# Shaping a nanobody to a COMM domain-containing protein

How do you grip a surface where greasy side chains sit right beside charged ones? That is the problem posed by our target, a COMM domain-containing protein from Deuterostomia. Its largely helical site mixes aromatic rings, small alanines and acidic groups, so a binder must cover nonpolar surface without stranding a charge.

The target sequence: MRFRFCGDLDCPDWVLAEISTLARISSVKMKLLCGQVIKDLLDDGIDYDKVAKLTSDAKFESGDIKASVAVLNFILSSAAKHDVDGESLSSELQQLGLPKEHTTGLCKSYEDKHAALQEKLKESSLRCKYIRIVPTENFLSVASLVVFEKQ

The starting nanobody: QVQLQESGGGLVMTGGSLRLSCAVSGRTDDTFAVAWFRQAPGKEREFVSGMYVITGRTYSADSVKDRFTISRDKTKNTVYLQMNSLKPEDTAVYYCAASTDIYMGSISDESGYDYWGQGTQVTVSS

This is the structural model for those sequences.
Amino acid sequence: MRFRFCGDLDCPDWVLAEISTLARISSVKMKLLCGQVIKDLLDDGIDYDKVAKLTSDAKFESGDIKASVAVLNFILSSAAKHDVDGESLSSELQQLGLPKEHTTGLCKSYEDKHAALQEKLKESSLRCKYIRIVPTENFLSVASLVVFEKQ
Amino acid sequence: QVQLQESGGGLVMTGGSLRLSCAVSGRTDDTFAVAWFRQAPGKEREFVSGMYVITGRTYSADSVKDRFTISRDKTKNTVYLQMNSLKPEDTAVYYCAASTDIYMGSISDESGYDYWGQGTQVTVSS
């Protein structure tokens, strides 16, 4: 099945897998994490204390926060790159199994920052697309990384 | 681009262990996924184990998932395949492969990997 936020491609398997991880986070915590990911994407600085508090949940494994940040980064940046509106993004994420509570918060944050994200992606298109994760045994440094495709 | 060089292959007895290494060089910041594939004589190349670098999640073929472990040394840009409890059916040329495409499909699909090493022989004797 093809998705507009994936550039009219099938959803990558790793993205589909980590959408189920997002569903295991409370919708409130996921909305807060989404806000931090957007701040990181916009180079507005990230509140590492908030990320640390979000990662303190005993039900959520250390790798799950890292994966959740990565997939939120992908969803938001890929949707902005492919100029997907919030309504379309919400519909596609729900088709992929993200609960409505989760999609509502994510897509509202996306709509509020859609133009800024697109502008930032144009600015960063001069850099090579890469994924860089600061290696740690906890979640605190994961949110500092950005991946964009080279134009 | 990305260059891959495997090492650590050789001859080992059934039940033994080997650790394969894959040195990743070049534009290593672009590497999204790294995987090990193997090809036995007369067989198609098959997925062994892979890692998404960004998430750290690992995946292994059912035939090896409780015996082989993929890992990464971030400081050396090196990916390892620890192979334990080796069996004669593990005899193959083992290839390291890398993808720079965040939109790649399945980690087990060799068509998603654009960069390949030359391979290292593993032979498991009875």
């Amino acid at each position: 099945m093809r998705f507009r936020f994936c550039g009219d491609l099938d959803c990558p398997d790793w993205v589909l897998a980590e959408i189920s991880t997002l569903a295991r986070i409370s919708s409130v915590k996921m909305k807060l994490l989404c806000g931090q990911v957007i701040k990181d994407l916009l180079d507005d600085g990230i509140d590492y204390d908030k990320v640390a508090k979000l990662t303190s949940d005993a039900k959520f494994e250390s790798g799950d926060i890292k994966a959740s940040v990565a997939v939120l980064n992908f969803i938001l940046s890929s949707a902005a790159k492919h100029d997907v509106d919030g309504e379309s993004l919400s519909s596609e994420l729900q088709q992929l199994g993200l609960p409505k509570e989760h999609t509502t918060g994510l897509c509202k944050s996306y709509e509020d920052k859609h133009a800024a994200l697109q502008e930032k992606l144009k600015e960063s298109s001069l850099r090579c697309k890469y994924i860089r994760i600061v290696p740690t045994e906890n979640f605190l440094s994961v949110a500092s990384l950005v991946v964009f495709e080279k134009q | 681009q990305v260059q891959l060089q495997e090492s650590g292959g050789g001859l080992v007895m059934t039940g033994g262990s080997l650790r394969l290494s894959c040195a990743v060089s070049g534009r290593t910041d672009d590497t999204f996924a790294v995987a090990w594939f193997r090809q036995a004589p007369g067989k198609e190349r098959e997925f062994v184990s892979g890692m998404y670098v960004i998430t750290g999640r690992t995946y292994s073929a059912d035939s090896v998932k409780d015996r082989f472990t993929i890992s990464r040394d971030k400081t050396k840009n090196t990916v390892y395949l620890q192979m334990n409890s080796l069996k004669p059916e593990d005899t193959a040329v083992y290839y390291c492969a890398a993808s720079t495409d965040i939109y790649m499909g399945s980690i087990s699909d060799e068509s998603g990997y654009d960069y390949w090493g030359q391979g290292t022989q593993v032979t498991v004797s009875s």

Every structure and binding effect here is a computed estimate that still needs experimental confirmation. Numbering runs sequentially along each chain, with no antibody scheme.

At the outset, the binder's Phe32 in CDR1, Tyr52 and Thr55 in CDR2, and Ile102 in CDR3 surround the target's Trp14. At each step, a script makes two mutations in the parent, the best design so far. Only an improvement replaces that parent.

## Step 1: Tryptophan in place of Ile54, methionine in place of Tyr103

In CDR2, Ile54 rests on the target's Ala70. In CDR3, Tyr103 lies against target Cys6, Leu9 and Phe74 and hydrogen-bonds to Ser78. Predicted binding after these mutations is sharply reduced.

The binder shifts. Its Trp54 reaches target Trp14 and Ile131, but Met103 touches only Pro12 and Phe74, and binder Ile102 loses its packing against Trp14. Perhaps flexible methionine cannot stand in for a flat ring.

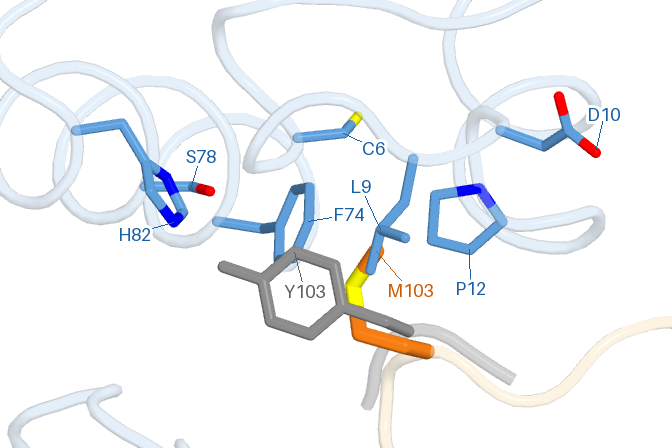
Methionine (orange) in place of Tyr103 (gray), with target residues including Leu9, Phe74 and Ser78 in blue. The close-ups each come from a single predicted structure, whose polar contacts are dashed; the text counts only contacts that most of the models share.

## Step 2: Proline in place of Thr55, phenylalanine in place of Gly105

Thr55 contacts target Trp14 and Ala67, while Gly105 in CDR3 grazes Asp13. Bearing these substitutions, the binder is predicted to bind much less strongly.

Pro55 trades target Trp14 for Gly63. Phe105 meets Asp10 and forms a backbone hydrogen bond with Asp13, but the pose slides, costing binder residues 54, 102 and 103 some packing. Both mutations restrict the backbone, which may distort the loops.

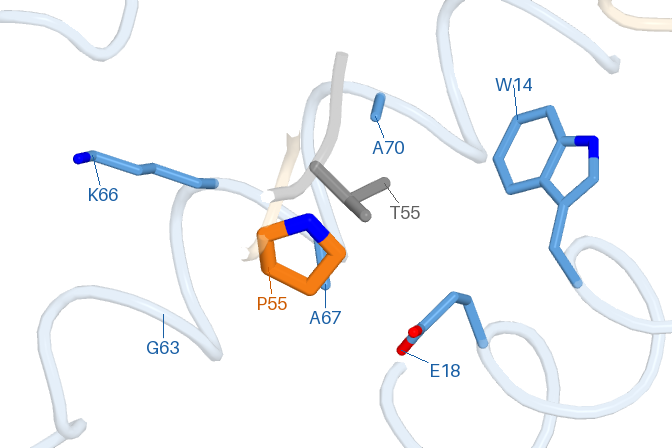
Proline in place of Thr55, near target Trp14, Gly63 and Ala67.

## Step 3: Serine in place of Thr55, phenylalanine in place of Tyr59

Thr55 sits against target Trp14 and Ala67, and Tyr59 in CDR2 just brushes Ala17. These mutations make predicted binding far weaker.

No reliable pose emerges. Serine lacks a methyl and phenylalanine a hydroxyl, but we cannot tell which omission matters.

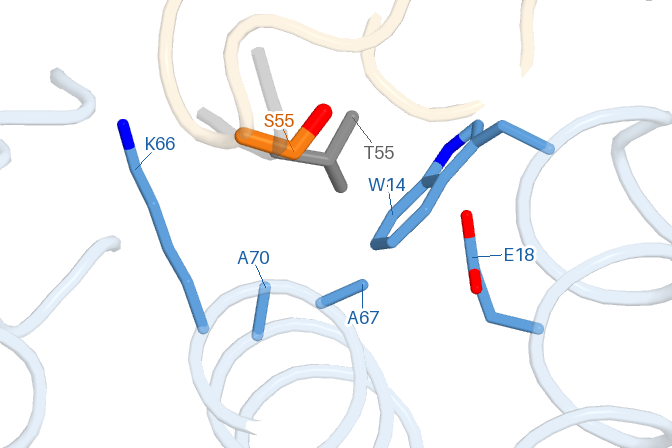
Serine in place of Thr55, overlaid on the parent's pose near target Trp14 and Ala67.

## Step 4: Lysine in place of Arg27, valine in place of Tyr59

Arg27 in CDR1 has no lasting target contact, and Tyr59 only skims the target's Ala17. In this model, the pair appears to leave the binder much worse at binding.

The binder's placement is uncertain, and such sparse original contacts don't explain the loss.

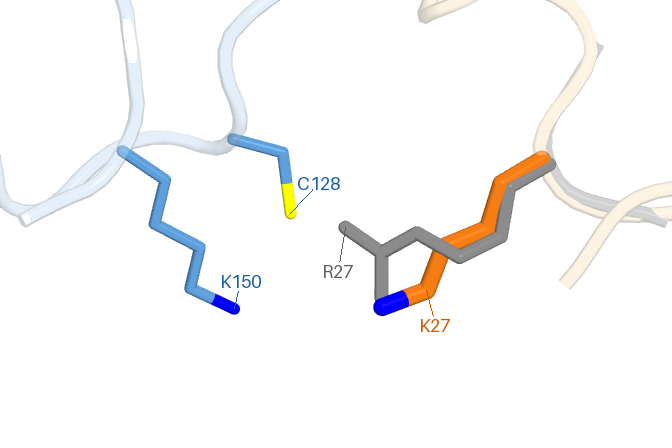
Lysine in place of Arg27, overlaid on the parent's pose with target Cys128 and Lys150.

## Step 5: Isoleucine in place of Tyr52, methionine in place of Gly56

Within CDR2, Tyr52 leans on target Trp14 and Gly56 grazes Lys66. Here's my read on the prediction: probably no real difference in affinity, so the parent stays.

Despite a shifted pose, Ile52 still meets Trp14, and Met56 hardly engages Lys66. Nonpolar bulk may be enough at position 52.

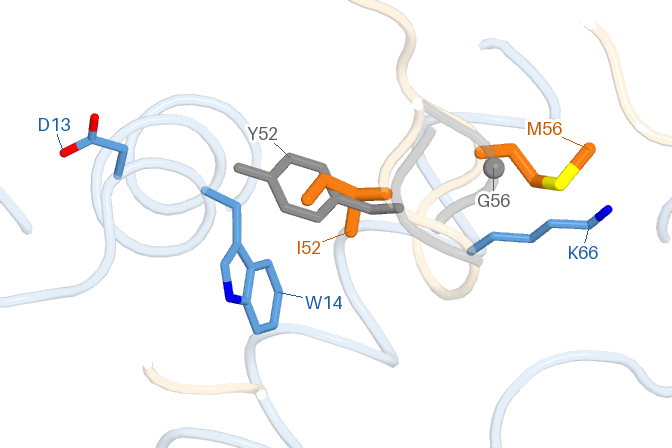
Isoleucine in place of Tyr52 and methionine in place of Gly56, with target Asp13, Trp14 and Lys66.

## Step 6: Valine in place of Thr55, serine in place of Arg57

Thr55 touches target Trp14 and Ala67. Arg57, also in CDR2, forms salt bridges with target Glu18 and Asp64 and a hydrogen bond with Thr21, though it lies near the positive Arg24. Following these mutations, the modelled complex is far less stable.

The binder docks differently. Val55 keeps threonine's contacts and adds Glu18, which Ser57 scarcely reaches. Losing the positive partner of two acids is a plausible cause.

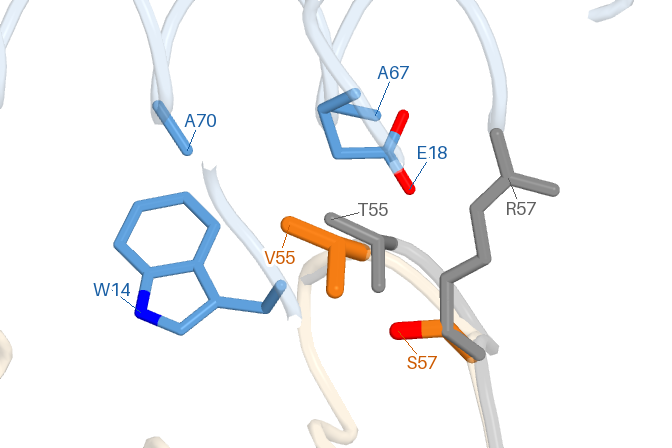
Valine in place of Thr55 and serine in place of Arg57, with the parent overlaid on the new pose near target Trp14 and Glu18.

## Step 7: Serine in place of Phe32, tyrosine in place of Met104

Phe32 presses on target Trp14, while Met104 in CDR3 lightly touches Pro12 and Asp13. Computed binding after this pair is greatly reduced.

There is no dependable pose. Serine may leave Trp14 uncovered, or tyrosine may crowd the interface.

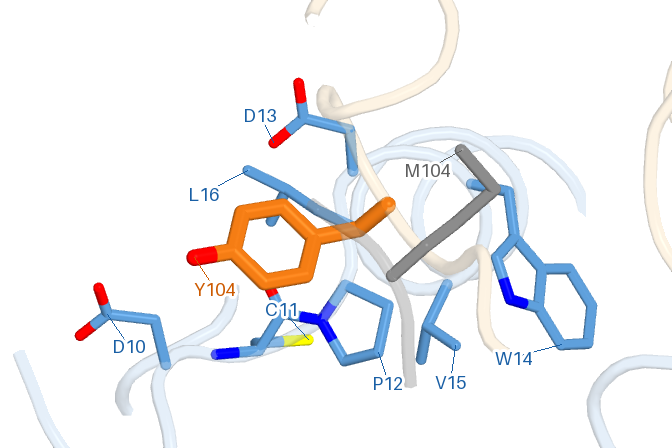
Tyrosine in place of Met104, overlaid on the parent's pose beside target Pro12, Asp13 and Trp14.

## Step 8: Valine in place of Asp30, threonine in place of Ile54

Asp30 in CDR1 makes no persistent contact, and Ile54 covers the target's Ala70. With these substitutions, the binder is expected to bind far less strongly.

The model settles on no clear pose. A smaller, polar residue at 54 may suit that nonpolar spot poorly.

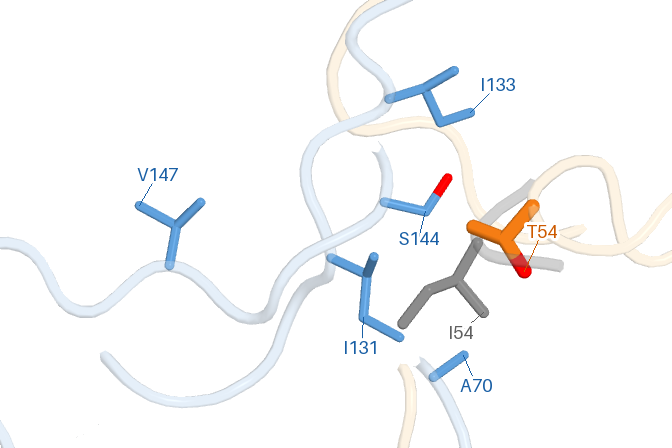
Threonine in place of Ile54, near target Ala70 and Ile131.

## Step 9: Tyrosine in place of Thr55, alanine in place of Gly112

Thr55 contacts target Trp14 and Ala67, whereas Gly112 in CDR3 has no steady partner. The mutations make predicted binding stronger, and both enter the new parent.

Tyr55 spans target Trp14, Glu18, Lys66, Ala67 and Ala70, and hydrogen-bonds to Glu18. Some packing is lost elsewhere, including binder Ile54 on Ala70 and Tyr103 on Cys6. A broad ring with a polar tip seems well matched to this mixed surface. Ala112 gains no contact, though it could help indirectly.

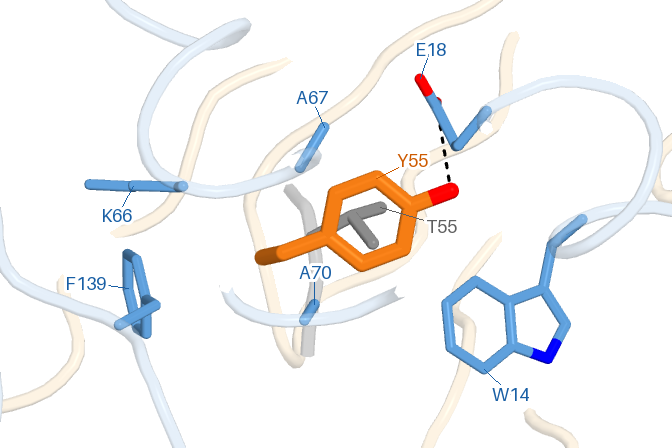
Tyrosine in place of Thr55, among target Trp14, Glu18, Lys66, Ala67 and Ala70.

## Step 10: Lysine in place of Tyr55, phenylalanine in place of Tyr103

Tyr55 holds that broad patch around target Trp14, and Tyr103 now rests on Leu9, Pro12 and Phe74. In this model, the mutations appear to leave the binder far worse at binding.

No trustworthy pose results. Lysine removes a ring and may bring positive charge near target Lys66, but the hydroxyl lost at 103 could also matter.

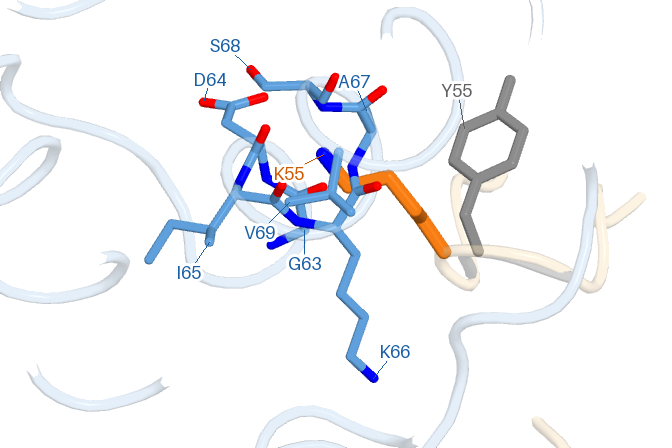
Lysine in place of Tyr55, overlaid on the parent's pose near target Asp64, Lys66 and Ala67.

## Step 11: Glycine in place of Asp29, valine in place of Tyr103

Asp29 in CDR1 touches target Tyr130, and Tyr103 covers Leu9, Pro12 and Phe74. My read on this prediction: probably a large loss in affinity.

As the binder shifts, Gly29 only grazes target Arg132 and Ile133. Val103 makes a backbone hydrogen bond to Trp14 but gives up the ring's packing, presumably being too short. The binder's framework Lys74 also approaches the like-charged target Lys66.

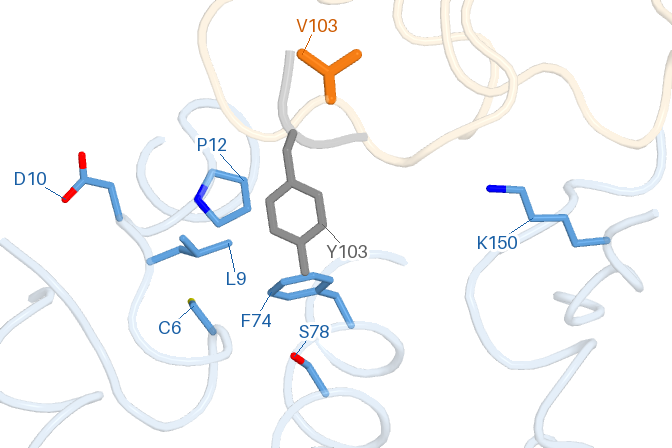
Valine in place of Tyr103, with target Leu9, Pro12 and Phe74.

## Step 12: Tyrosine in place of Asp30, leucine in place of Tyr55

Asp30 has no regular partner, while Tyr55 reaches from target Trp14 to Ala70 and bonds to Glu18. Following these mutations, the predicted complex is less stable.

The pose moves. Tyr30 finds target Tyr130, and binder Tyr103 swaps Leu9 and Pro12 for Cys6 and Ser78. Leu55 retains only Trp14 and Ala67, suggesting that a greasy side chain alone cannot match tyrosine's reach and hydroxyl.

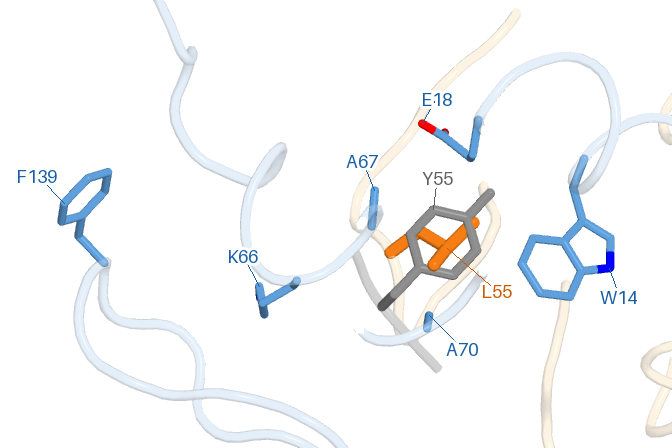
Leucine in place of Tyr55, near target Trp14, Glu18 and Ala67.

## Step 13: Valine in place of Thr100, alanine in place of Tyr103

Thr100 in CDR3 brushes target Glu149, and Tyr103 lies on Leu9, Pro12 and Phe74. Predicted binding after these mutations is reduced.

In the shifted pose, Val100 has no steady contact and Ala103 hardly reaches Pro12. Lost ring packing is a likely cost, although the contacts don't explain why this pair suffers less than the one with Val103.

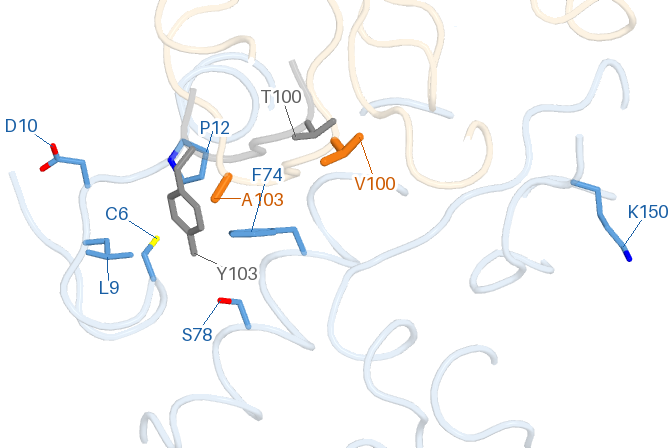
Alanine in place of Tyr103 and valine in place of Thr100, with target Pro12, Phe74 and Lys150.

## Step 14: Threonine in place of Tyr55, aspartate in place of Ser99

Tyr55 covers target Trp14 and its neighbors and bonds to Glu18, while Ser99 in CDR3 has no stable contact. Bearing these substitutions, the binder is computed to bind much less strongly.

Its pose is unresolved. Restoring threonine presumably gives up tyrosine's reach, and the new charge at 99 may add a penalty.

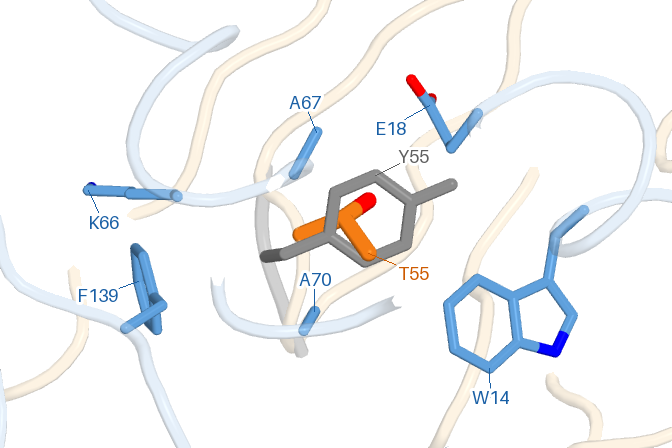
Threonine in place of Tyr55, overlaid on the parent's pose near target Trp14, Glu18 and Ala70.

## Step 15: Tryptophan in place of Ile54, alanine in place of Gly105

In this parent, Ile54 only grazes target Leu145, and Gly105 skims Asp13. The pair makes predicted binding stronger, and both mutations carry forward.

With a shift in pose, Trp54 spreads over target Trp14, Ala70, Asn73 and Ile131. Ala105 takes over a backbone hydrogen bond to Asp13 from binder Ser106. Tyr103 leaves Pro12 but gains Cys6, His82 and a hydrogen bond to Ser78.

Recall that Trp54 also appeared in step 1. It now has Tyr55, Tyr103 and Ala105 for company, so its value may depend on context.

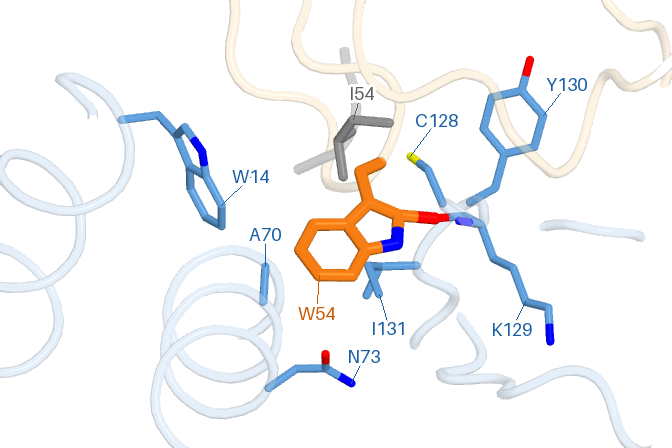
Tryptophan in place of Ile54, among target Trp14, Ala70, Asn73 and Ile131.

## Step 16: Leucine in place of Phe32, glutamine in place of Tyr55

Both old rings touch target Trp14, and Tyr55 also bonds to Glu18 and covers Lys66, Ala67 and Ala70. In this model, the mutations appear to leave the binder much worse at binding.

Leu32 still meets Trp14, but Gln55 contacts only Ala67 and Asp64, hydrogen-bonding to the latter. The pose shifts, and binder Arg57 loses its salt bridge to Asp64. The new polar contact apparently fails to repay those losses.

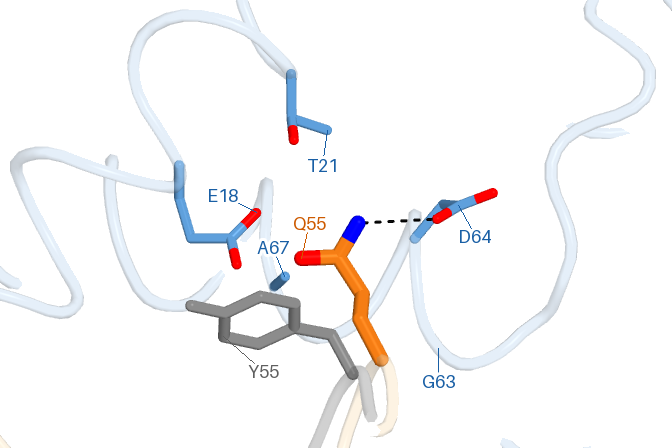
Glutamine in place of Tyr55, with the parent overlaid on the new pose near target Glu18, Asp64 and Ala67.

## Step 17: Glutamine in place of Asp29, valine in place of Tyr103

Asp29 now lacks a steady partner. Tyr103 contacts target Cys6, Leu9, Phe74 and His82 and bonds to Ser78. Here's my read on the prediction: probably a major loss in affinity.

The binder shifts, bringing its Arg57 near target Thr21 and the like-charged Arg24. Gln29 grazes Phe139, and Val103 touches only Pro12 and Phe74. Again, valine seems too small for this patch.

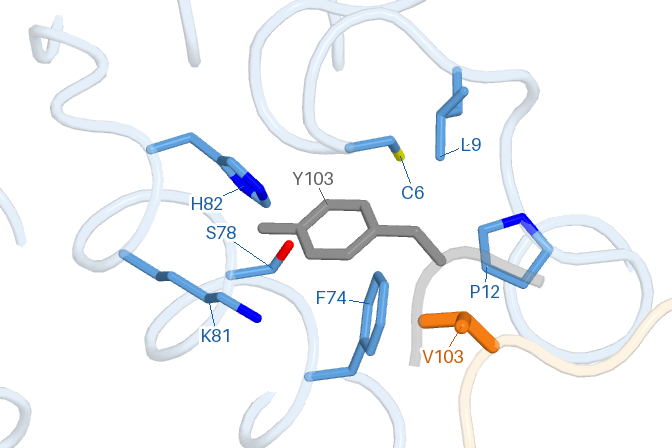
Valine in place of Tyr103, with target Cys6, Leu9, Phe74, Ser78 and His82.

## What this target wants

The best design comes from step 15 and carries Trp54, Tyr55, Ala105 and Ala112. It is predicted to bind far better than the starting nanobody, with a confidently modelled interface.

Its sequence: QVQLQESGGGLVMTGGSLRLSCAVSGRTDDTFAVAWFRQAPGKEREFVSGMYVWYGRTYSADSVKDRFTISRDKTKNTVYLQMNSLKPEDTAVYYCAASTDIYMASISDESAYDYWGQGTQVTVSS

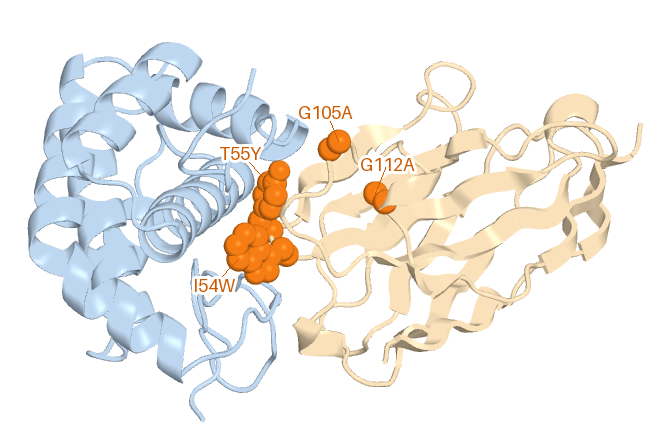
The final complex, with the target pale blue, the binder pale orange and side chains that differ from the start as orange spheres.

Because mutations come in pairs, each individual role is an inference. The predictions favor enclosing the target's Trp14 with binder Phe32, Tyr52, Trp54 and Tyr55, although isoleucine seems tolerated at 52. Position 54 suits a large ring reaching target Ala70 and Ile131, and position 55 a tyrosine that both packs and bonds to Glu18.

They also favor a positive Arg57 facing target Glu18 and Asp64, and a tyrosine at 103 against Cys6, Leu9, Phe74, Ser78 and His82. Binder Ile102 and Ala105 add backbone hydrogen bonds to target Trp14 and Asp13.

What they disfavor is shrinking Phe32 or Arg57, putting a small polar residue at 54, or replacing the tyrosines at 55 and 103, even when new contacts appear elsewhere.